The target is a DUF192 domain-containing protein.

Target sequence: MKFPLSIPVTVGRWVLLLTLSLSACNGPGSPSKASPEPQGWITIAGQRVALEIARTPEEQSLGLGERDALAWNWGMLFLYDKPGFPRFWMKGMRFDIDIIWIRGDRIVDINQRVPHIPGQNGPVLAPRSLTDRVLEVPAGYAQSHGWRENQRVEIEILPNGS

Starting nanobody, numbered sequentially along the chain: QVQLVESGGGLVQPGGSLRLSCAASGFTISGSVMGWFRQDPGKEREFVAALLVINGIAAYADSVKGRFTISRDNAKNTLYLQMNNPKPEDTAVYYCARDTDGLFITFVDDFPYWGQGTQVTVSS

In silico complex, binder last:
Amino acid sequence: MKFPLSIPVTVGRWVLLLTLSLSACNGPGSPSKASPEPQGWITIAGQRVALEIARTPEEQSLGLGERDALAWNWGMLFLYDKPGFPRFWMKGMRFDIDIIWIRGDRIVDINQRVPHIPGQNGPVLAPRSLTDRVLEVPAGYAQSHGWRENQRVEIEILPNGS
Amino acid sequence: QVQLVESGGGLVQPGGSLRLSCAASGFTISGSVMGWFRQDPGKEREFVAALLVINGIAAYADSVKGRFTISRDNAKNTLYLQMNNPKPEDTAVYYCARDTDGLFITFVDDFPYWGQGTQVTVSS
């Protein structure tokens, strides 16, 4: 796999907002932040989970890193165009998760209660079967709903998730 | 230069066993994702097994699970595929493949380094 080089991001503060001195405007306050909308849904054993979708390499590299929490009935679904052997870690994570490895319409492997270690990446995790989608949910979610290998998975991707 | 040389192919009877070897040179396999693939003429290449060598996590295609075992000998810089209870549908050219140990996904059709292959024929 060819990785794009990390691009140093020059944040807009360099641009400088050399703005200067004429900042007289106090604009009106911003509107309230819109509620998050699901980008899709996954249903396993009758339990429906709202999804954020990680599709691009940048989204997949970040994952749920730098987030403070993940709501109980929410998950992140990593989409790949074809089967492979993904490797995951807990870099930048601030909470524990379950990792559900999926091929086609079935769960093929589960890592339960993967711990985060502040300031550390943790061990590399990988599935024991080919995988084309990966679901991350809060730690304990899979056990609480009795999810197991070989269960069927139904995934609906909404227009804002494509 | 990275080279992968498969050996150990041949004719085997159903229910027998055969061990394939992949001798690697130009790199140390312990820092790699290593794999076995197979292909019949006119068909697409099929994933058989992969090994994340550093921690020993192995993945298998459903068609071979429980019958084939991927392993390695780091001292010999060699990858193995033990094929137990082979079936006629396991007849193919078997290829050893290598990707670097990245923290992303290795797609089954995107391994950058391949061997020349070794023929396995399972008689019917």

Binding was never measured, so every structure and effect described here is a computed prediction.

Round 1 tries T106I/V108S in the nanobody's CDR3. T106 hydrogen-bonds to target R87 and pairs its backbone with target F85, while V108 pairs its backbone with target P83 and rests against target L130. The change is expected to reduce affinity sharply. No reliable binding arrangement emerges, so the damage cannot be traced to either mutation.

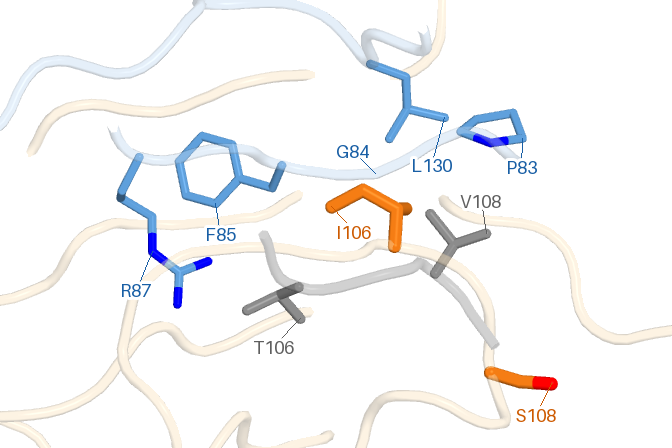
T106I/V108S laid onto the earlier pose, with old side chains in gray, new ones in orange and target P83, G84, F85, R87 and L130 in blue. Only one of the repeated predictions is pictured each time, with dashes for its possible hydrogen bonds; a bond that most other predictions lack is treated as absent in the text.

Round 2 makes T100R/L103M, also in CDR3. T100 has no consistent target contact, and L103 only grazes target R87. Together they are expected to enhance affinity, and this becomes the working design. M103 makes a backbone hydrogen bond to R87, and binder D99 gains a salt bridge to the same arginine. R100 finds no steady partner. Better engagement of R87 may explain the gain, though neither mutation can be credited alone.

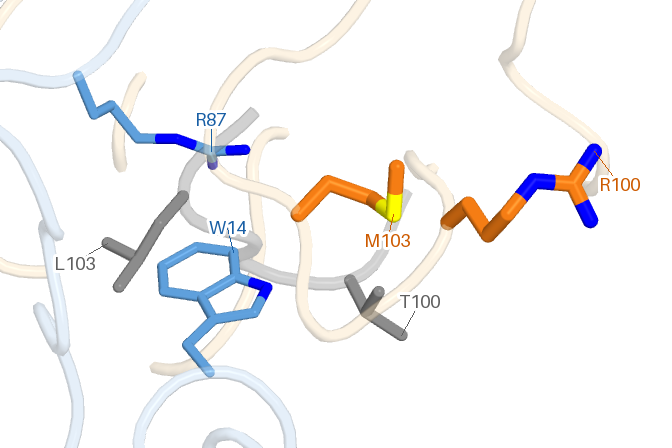
T100R/L103M near target W14 and R87, with the old binder laid onto the new pose.

Round 3 combines G31I/F104L. G31 in CDR1 has no regular contact, whereas F104 in CDR3 lies against target F3 and pairs its backbone with target R87. Predicted affinity falls. L104 keeps the backbone bond but loses F3, and I31 merely brushes R87. Either mutation could be responsible.

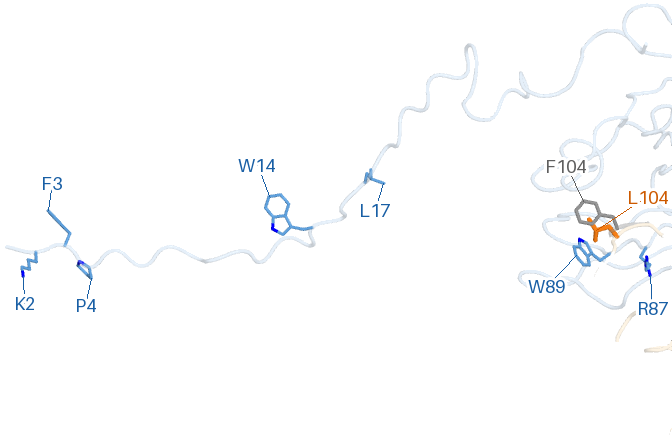
F104L with target residues including F3, W14 and R87.

Round 4 tests T106V, at the threonine that bonds to target F85 and R87. A large loss of affinity is expected, and the nanobody can no longer be placed with confidence. Valine is nearly the same shape as threonine but has a methyl in place of the hydroxyl, which suggests that the hydrogen bond to R87 matters.

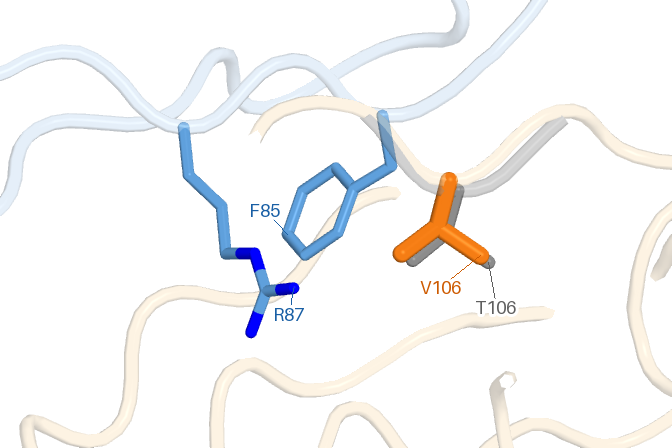
T106V beside target F85 and R87.

In round 5, F104Y adds a hydroxyl to the ring that meets target F3. Expected affinity is about the same, so the working design keeps F104. The tyrosine retains the backbone bond to target R87, leans on target R13 and hydrogen-bonds to target Q60, perhaps an even trade for F3.

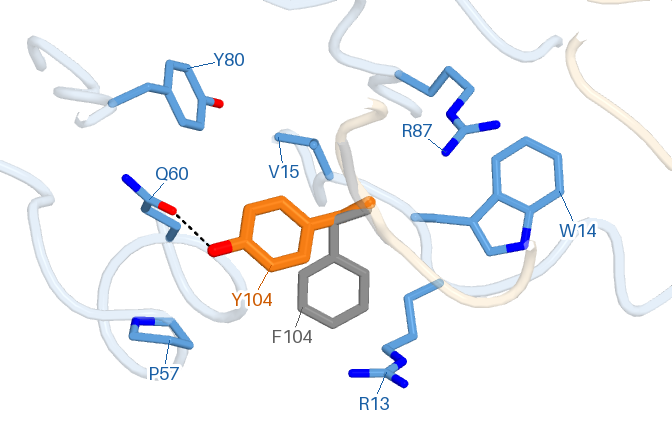
F104Y among target residues including R13, Q60 and R87.

Round 6 makes I105L, at a CDR3 residue nestled against target Y80, G84, F85 and P86. This is expected to reduce affinity greatly. Leucine only skims target F85, P86 and R87. The two side chains are equal in size and similarly hydrophobic, so the fit probably depends on where they branch.

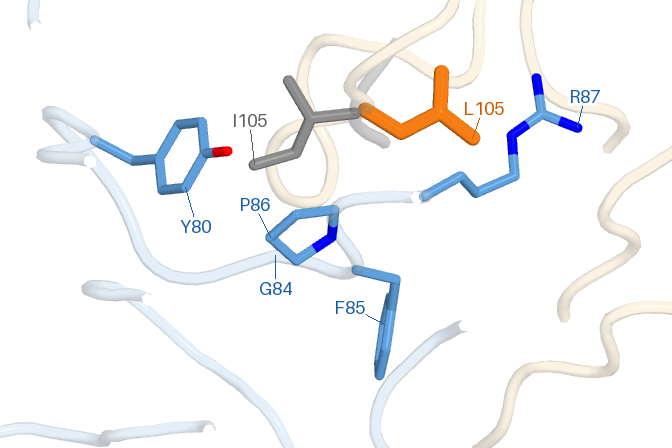
I105L with target Y80, G84, F85, P86 and R87.

Round 7 pairs M103L/F104Q, restoring the original leucine at 103. Both old residues make backbone bonds to target R87, and F104 also touches target F3. The pair is expected to reduce affinity. The R87 bonds survive, but the F3 contact goes, binder I57 leaves target L125, and binder Y60 loses its backbone bond to target R128. The effect seems to spread beyond CDR3.

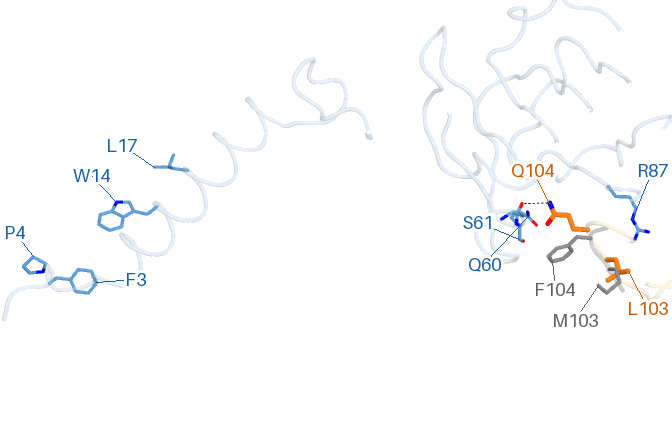
M103L/F104Q near target F3, Q60, S61 and R87.

Round 8 brings L52M/T106G. L52 in CDR2 sits against target R87, while T106 bonds to that arginine and to target F85. Predicted affinity drops steeply, with no dependable pose to inspect. Glycine removes the hydroxyl and loosens the backbone, a plausible cause given round 4, though M52 may contribute.

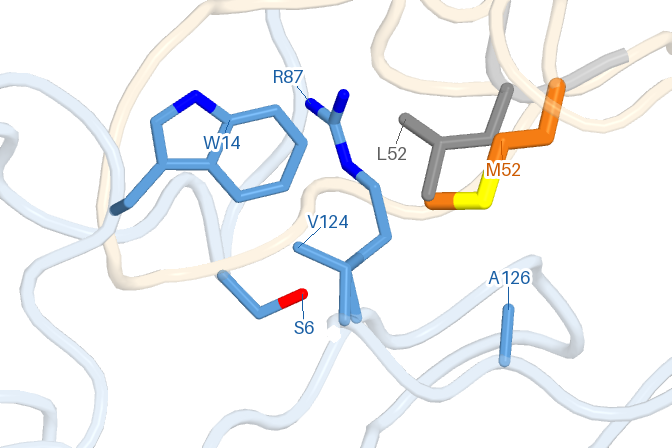
L52M with target residues including R87, V124 and A126.

Round 9 changes CDR2 with L52E/I57F. L52 contacts target R87, and I57 contacts target L125 and A126. Affinity is expected to hold roughly steady, and neither mutation is kept. E52 lies against target F85 and R87, and F57 against target V124 and A126. These contacts may offset the loss of binder N55's hydrogen bond to V124 and binder D99's salt bridge to R87.

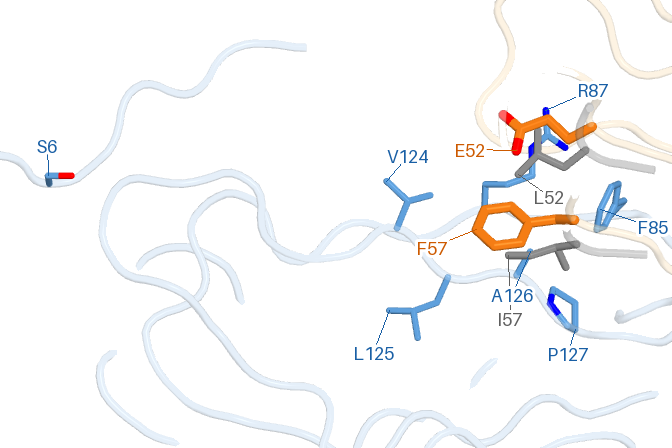
L52E/I57F near target F85, R87, V124, L125 and A126.

Round 10 tries D109N, at the CDR3 aspartate that forms a salt bridge with target K82. The prediction is much lower affinity. Asparagine hardly reaches the lysine, and binder I105 loses touch with target G84. Since the side chain stays about the same size, the missing negative charge is the likely cause.

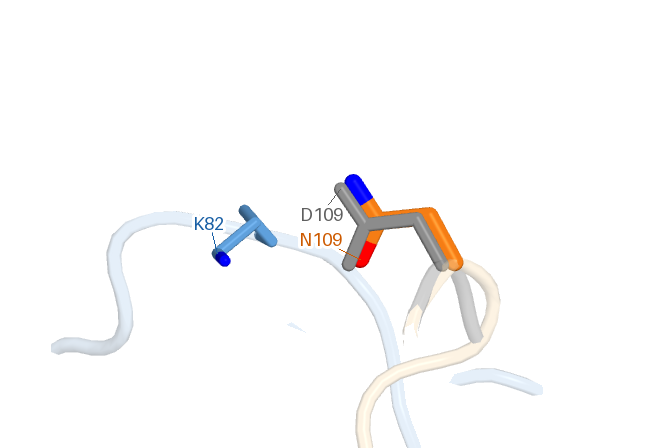
D109N beside target K82.

Round 11 introduces S30Y/N55Q. S30 in CDR1 has no stable contact, and N55 in CDR2 hydrogen-bonds to the backbone of target V124. Affinity is expected to decline. Y30 picks up no lasting contact, Q55 touches V124 without the bond, and binder I57 loses target L125. Glutamine's extra carbon may misplace the amide, although its effect is not isolated.

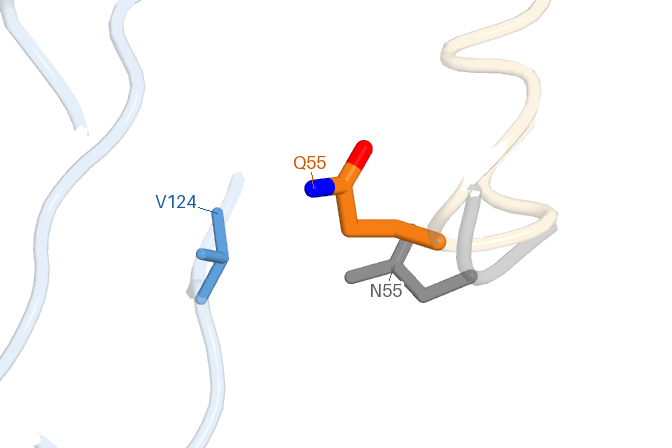
N55Q beside target V124.

In round 12, T106Y puts an aromatic ring where threonine bonds to target F85 and R87. This is expected to reduce affinity severely, and no trustworthy pose results. A hydroxyl alone is apparently not enough, since tyrosine carries one but holds it much farther from the backbone.

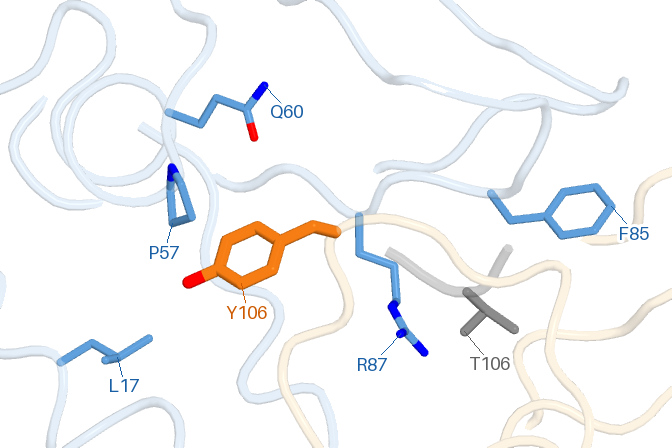
T106Y laid onto the earlier pose, near target Q60, F85 and R87.

Round 13 makes F104H, replacing the phenylalanine that touches target F3 and pairs with the backbone of target R87. Weaker binding is predicted. Histidine keeps both interactions and adds target L5, but binder I57 loses target L125 and binder I105 loses target G84. These contacts do not clearly explain the result.

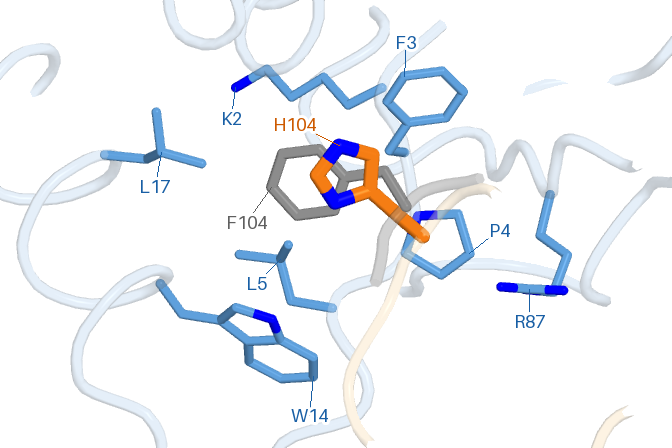
F104H with target residues including F3, L5 and R87.

Round 14 tests I105Y, at the isoleucine seated on target Y80, G84, F85 and P86. Expected affinity falls a long way. Yet tyrosine keeps those contacts, adds target P83 and hydrogen-bonds to the target backbone at K82, G84 and T131. The contacts do not account for the loss, though the larger ring may be hard to accommodate.

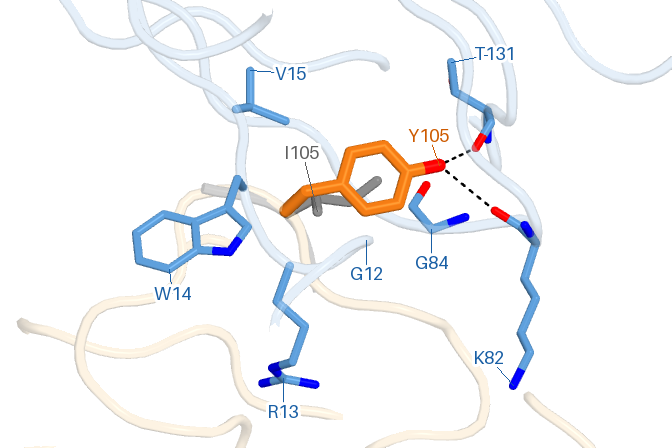
I105Y with target residues including K82, G84 and T131.

Round 15 tries F104E, placing an acid where phenylalanine meets target F3 and bonds to the backbone of target R87. The mutation is expected to enhance affinity and joins the working design. Glutamate keeps the backbone bond but gives up F3, and binder I105 loses target G84. A negative charge near R87 could help, which would fit the lack of gain with the uncharged replacements, but no new salt bridge appears to support this.

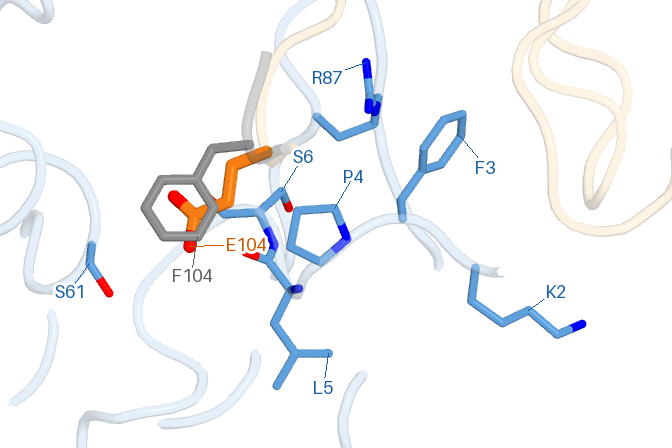
F104E near target K2, F3, S61 and R87.

Round 16 combines T106V/F107Y. T106 bonds to target F85 and R87, and its neighbor F107 rests on target K82. The combination is expected to reduce affinity. The nanobody shifts, with V106 keeping the F85 backbone bond but not the R87 bond, and Y107 touching target Y80 and K82. Binder D62 gains a salt bridge to target R103, and binder E104 a hydrogen bond to target S61. Meanwhile, binder L52 leaves R87, and binder Y60 and V108 lose their backbone bonds to target R128 and P83. The missing threonine hydroxyl is again a suspect.

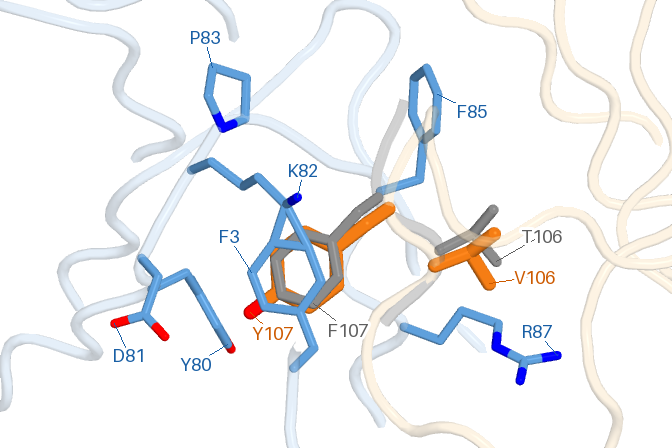
T106V/F107Y with target Y80, K82, P83, F85 and R87.

Round 17 makes V33A, trimming a CDR1 residue in light contact with target R87. A major loss of affinity is predicted, and no convincing pose is found. So slight a contact hardly explains this, but the valine may support the surrounding binding loops.

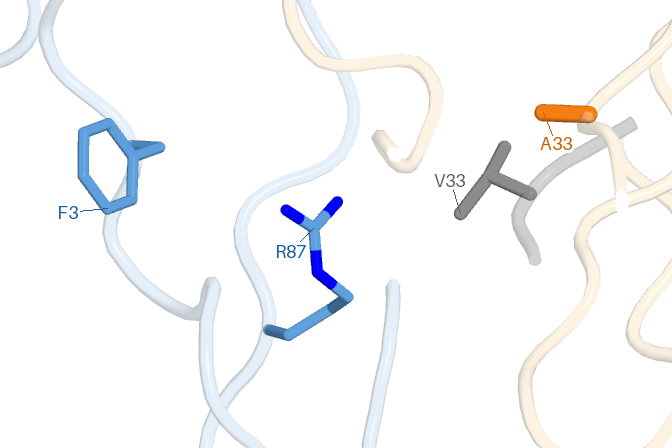
V33A near target F3 and R87.

The best design overall is the one from round 15, carrying T100R/L103M/F104E. It is expected to bind more tightly than the starting nanobody, and its interface is predicted with moderate confidence.

Final sequence: QVQLVESGGGLVQPGGSLRLSCAASGFTISGSVMGWFRQDPGKEREFVAALLVINGIAAYADSVKGRFTISRDNAKNTLYLQMNNPKPEDTAVYYCARDRDGMEITFVDDFPYWGQGTQVTVSS

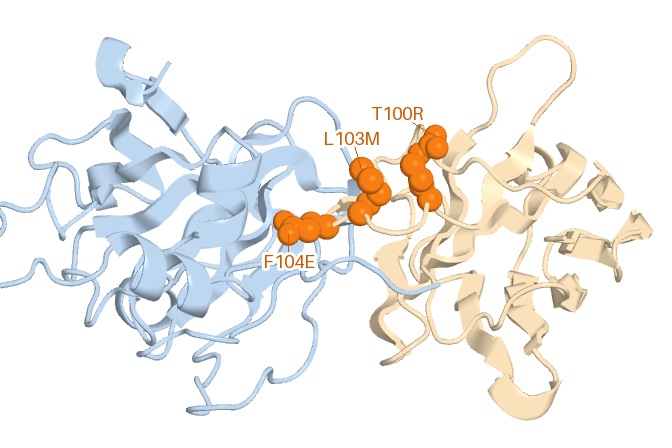
The final complex, with the target in pale blue, the binder in pale orange and the T100R/L103M/F104E side chains as orange spheres.

The predictions favor a binder whose CDR3 runs along the target from Y80 to R87, with binder positions 104, 106 and 108 pairing backbone to backbone with target R87, F85 and P83. Within that loop, they prefer isoleucine's branched shape at 105, threonine's short-reach hydroxyl at 106 and a negative charge at 109 facing target K82. Around target R87, they favor glutamate at binder position 104 and the R100/M103 pair, which comes with a salt bridge from binder D99.

Outside CDR3, binder F47, A50 and A59 cover target F85 with nonpolar side chains, while binder N55 and Y60 bond to the target backbone at V124 and R128. The binder changes the predictions most strongly disfavor are replacing T106, reshaping or enlarging I105, neutralizing D109 and shrinking V33. At these positions, even a conservative swap carries a large predicted cost.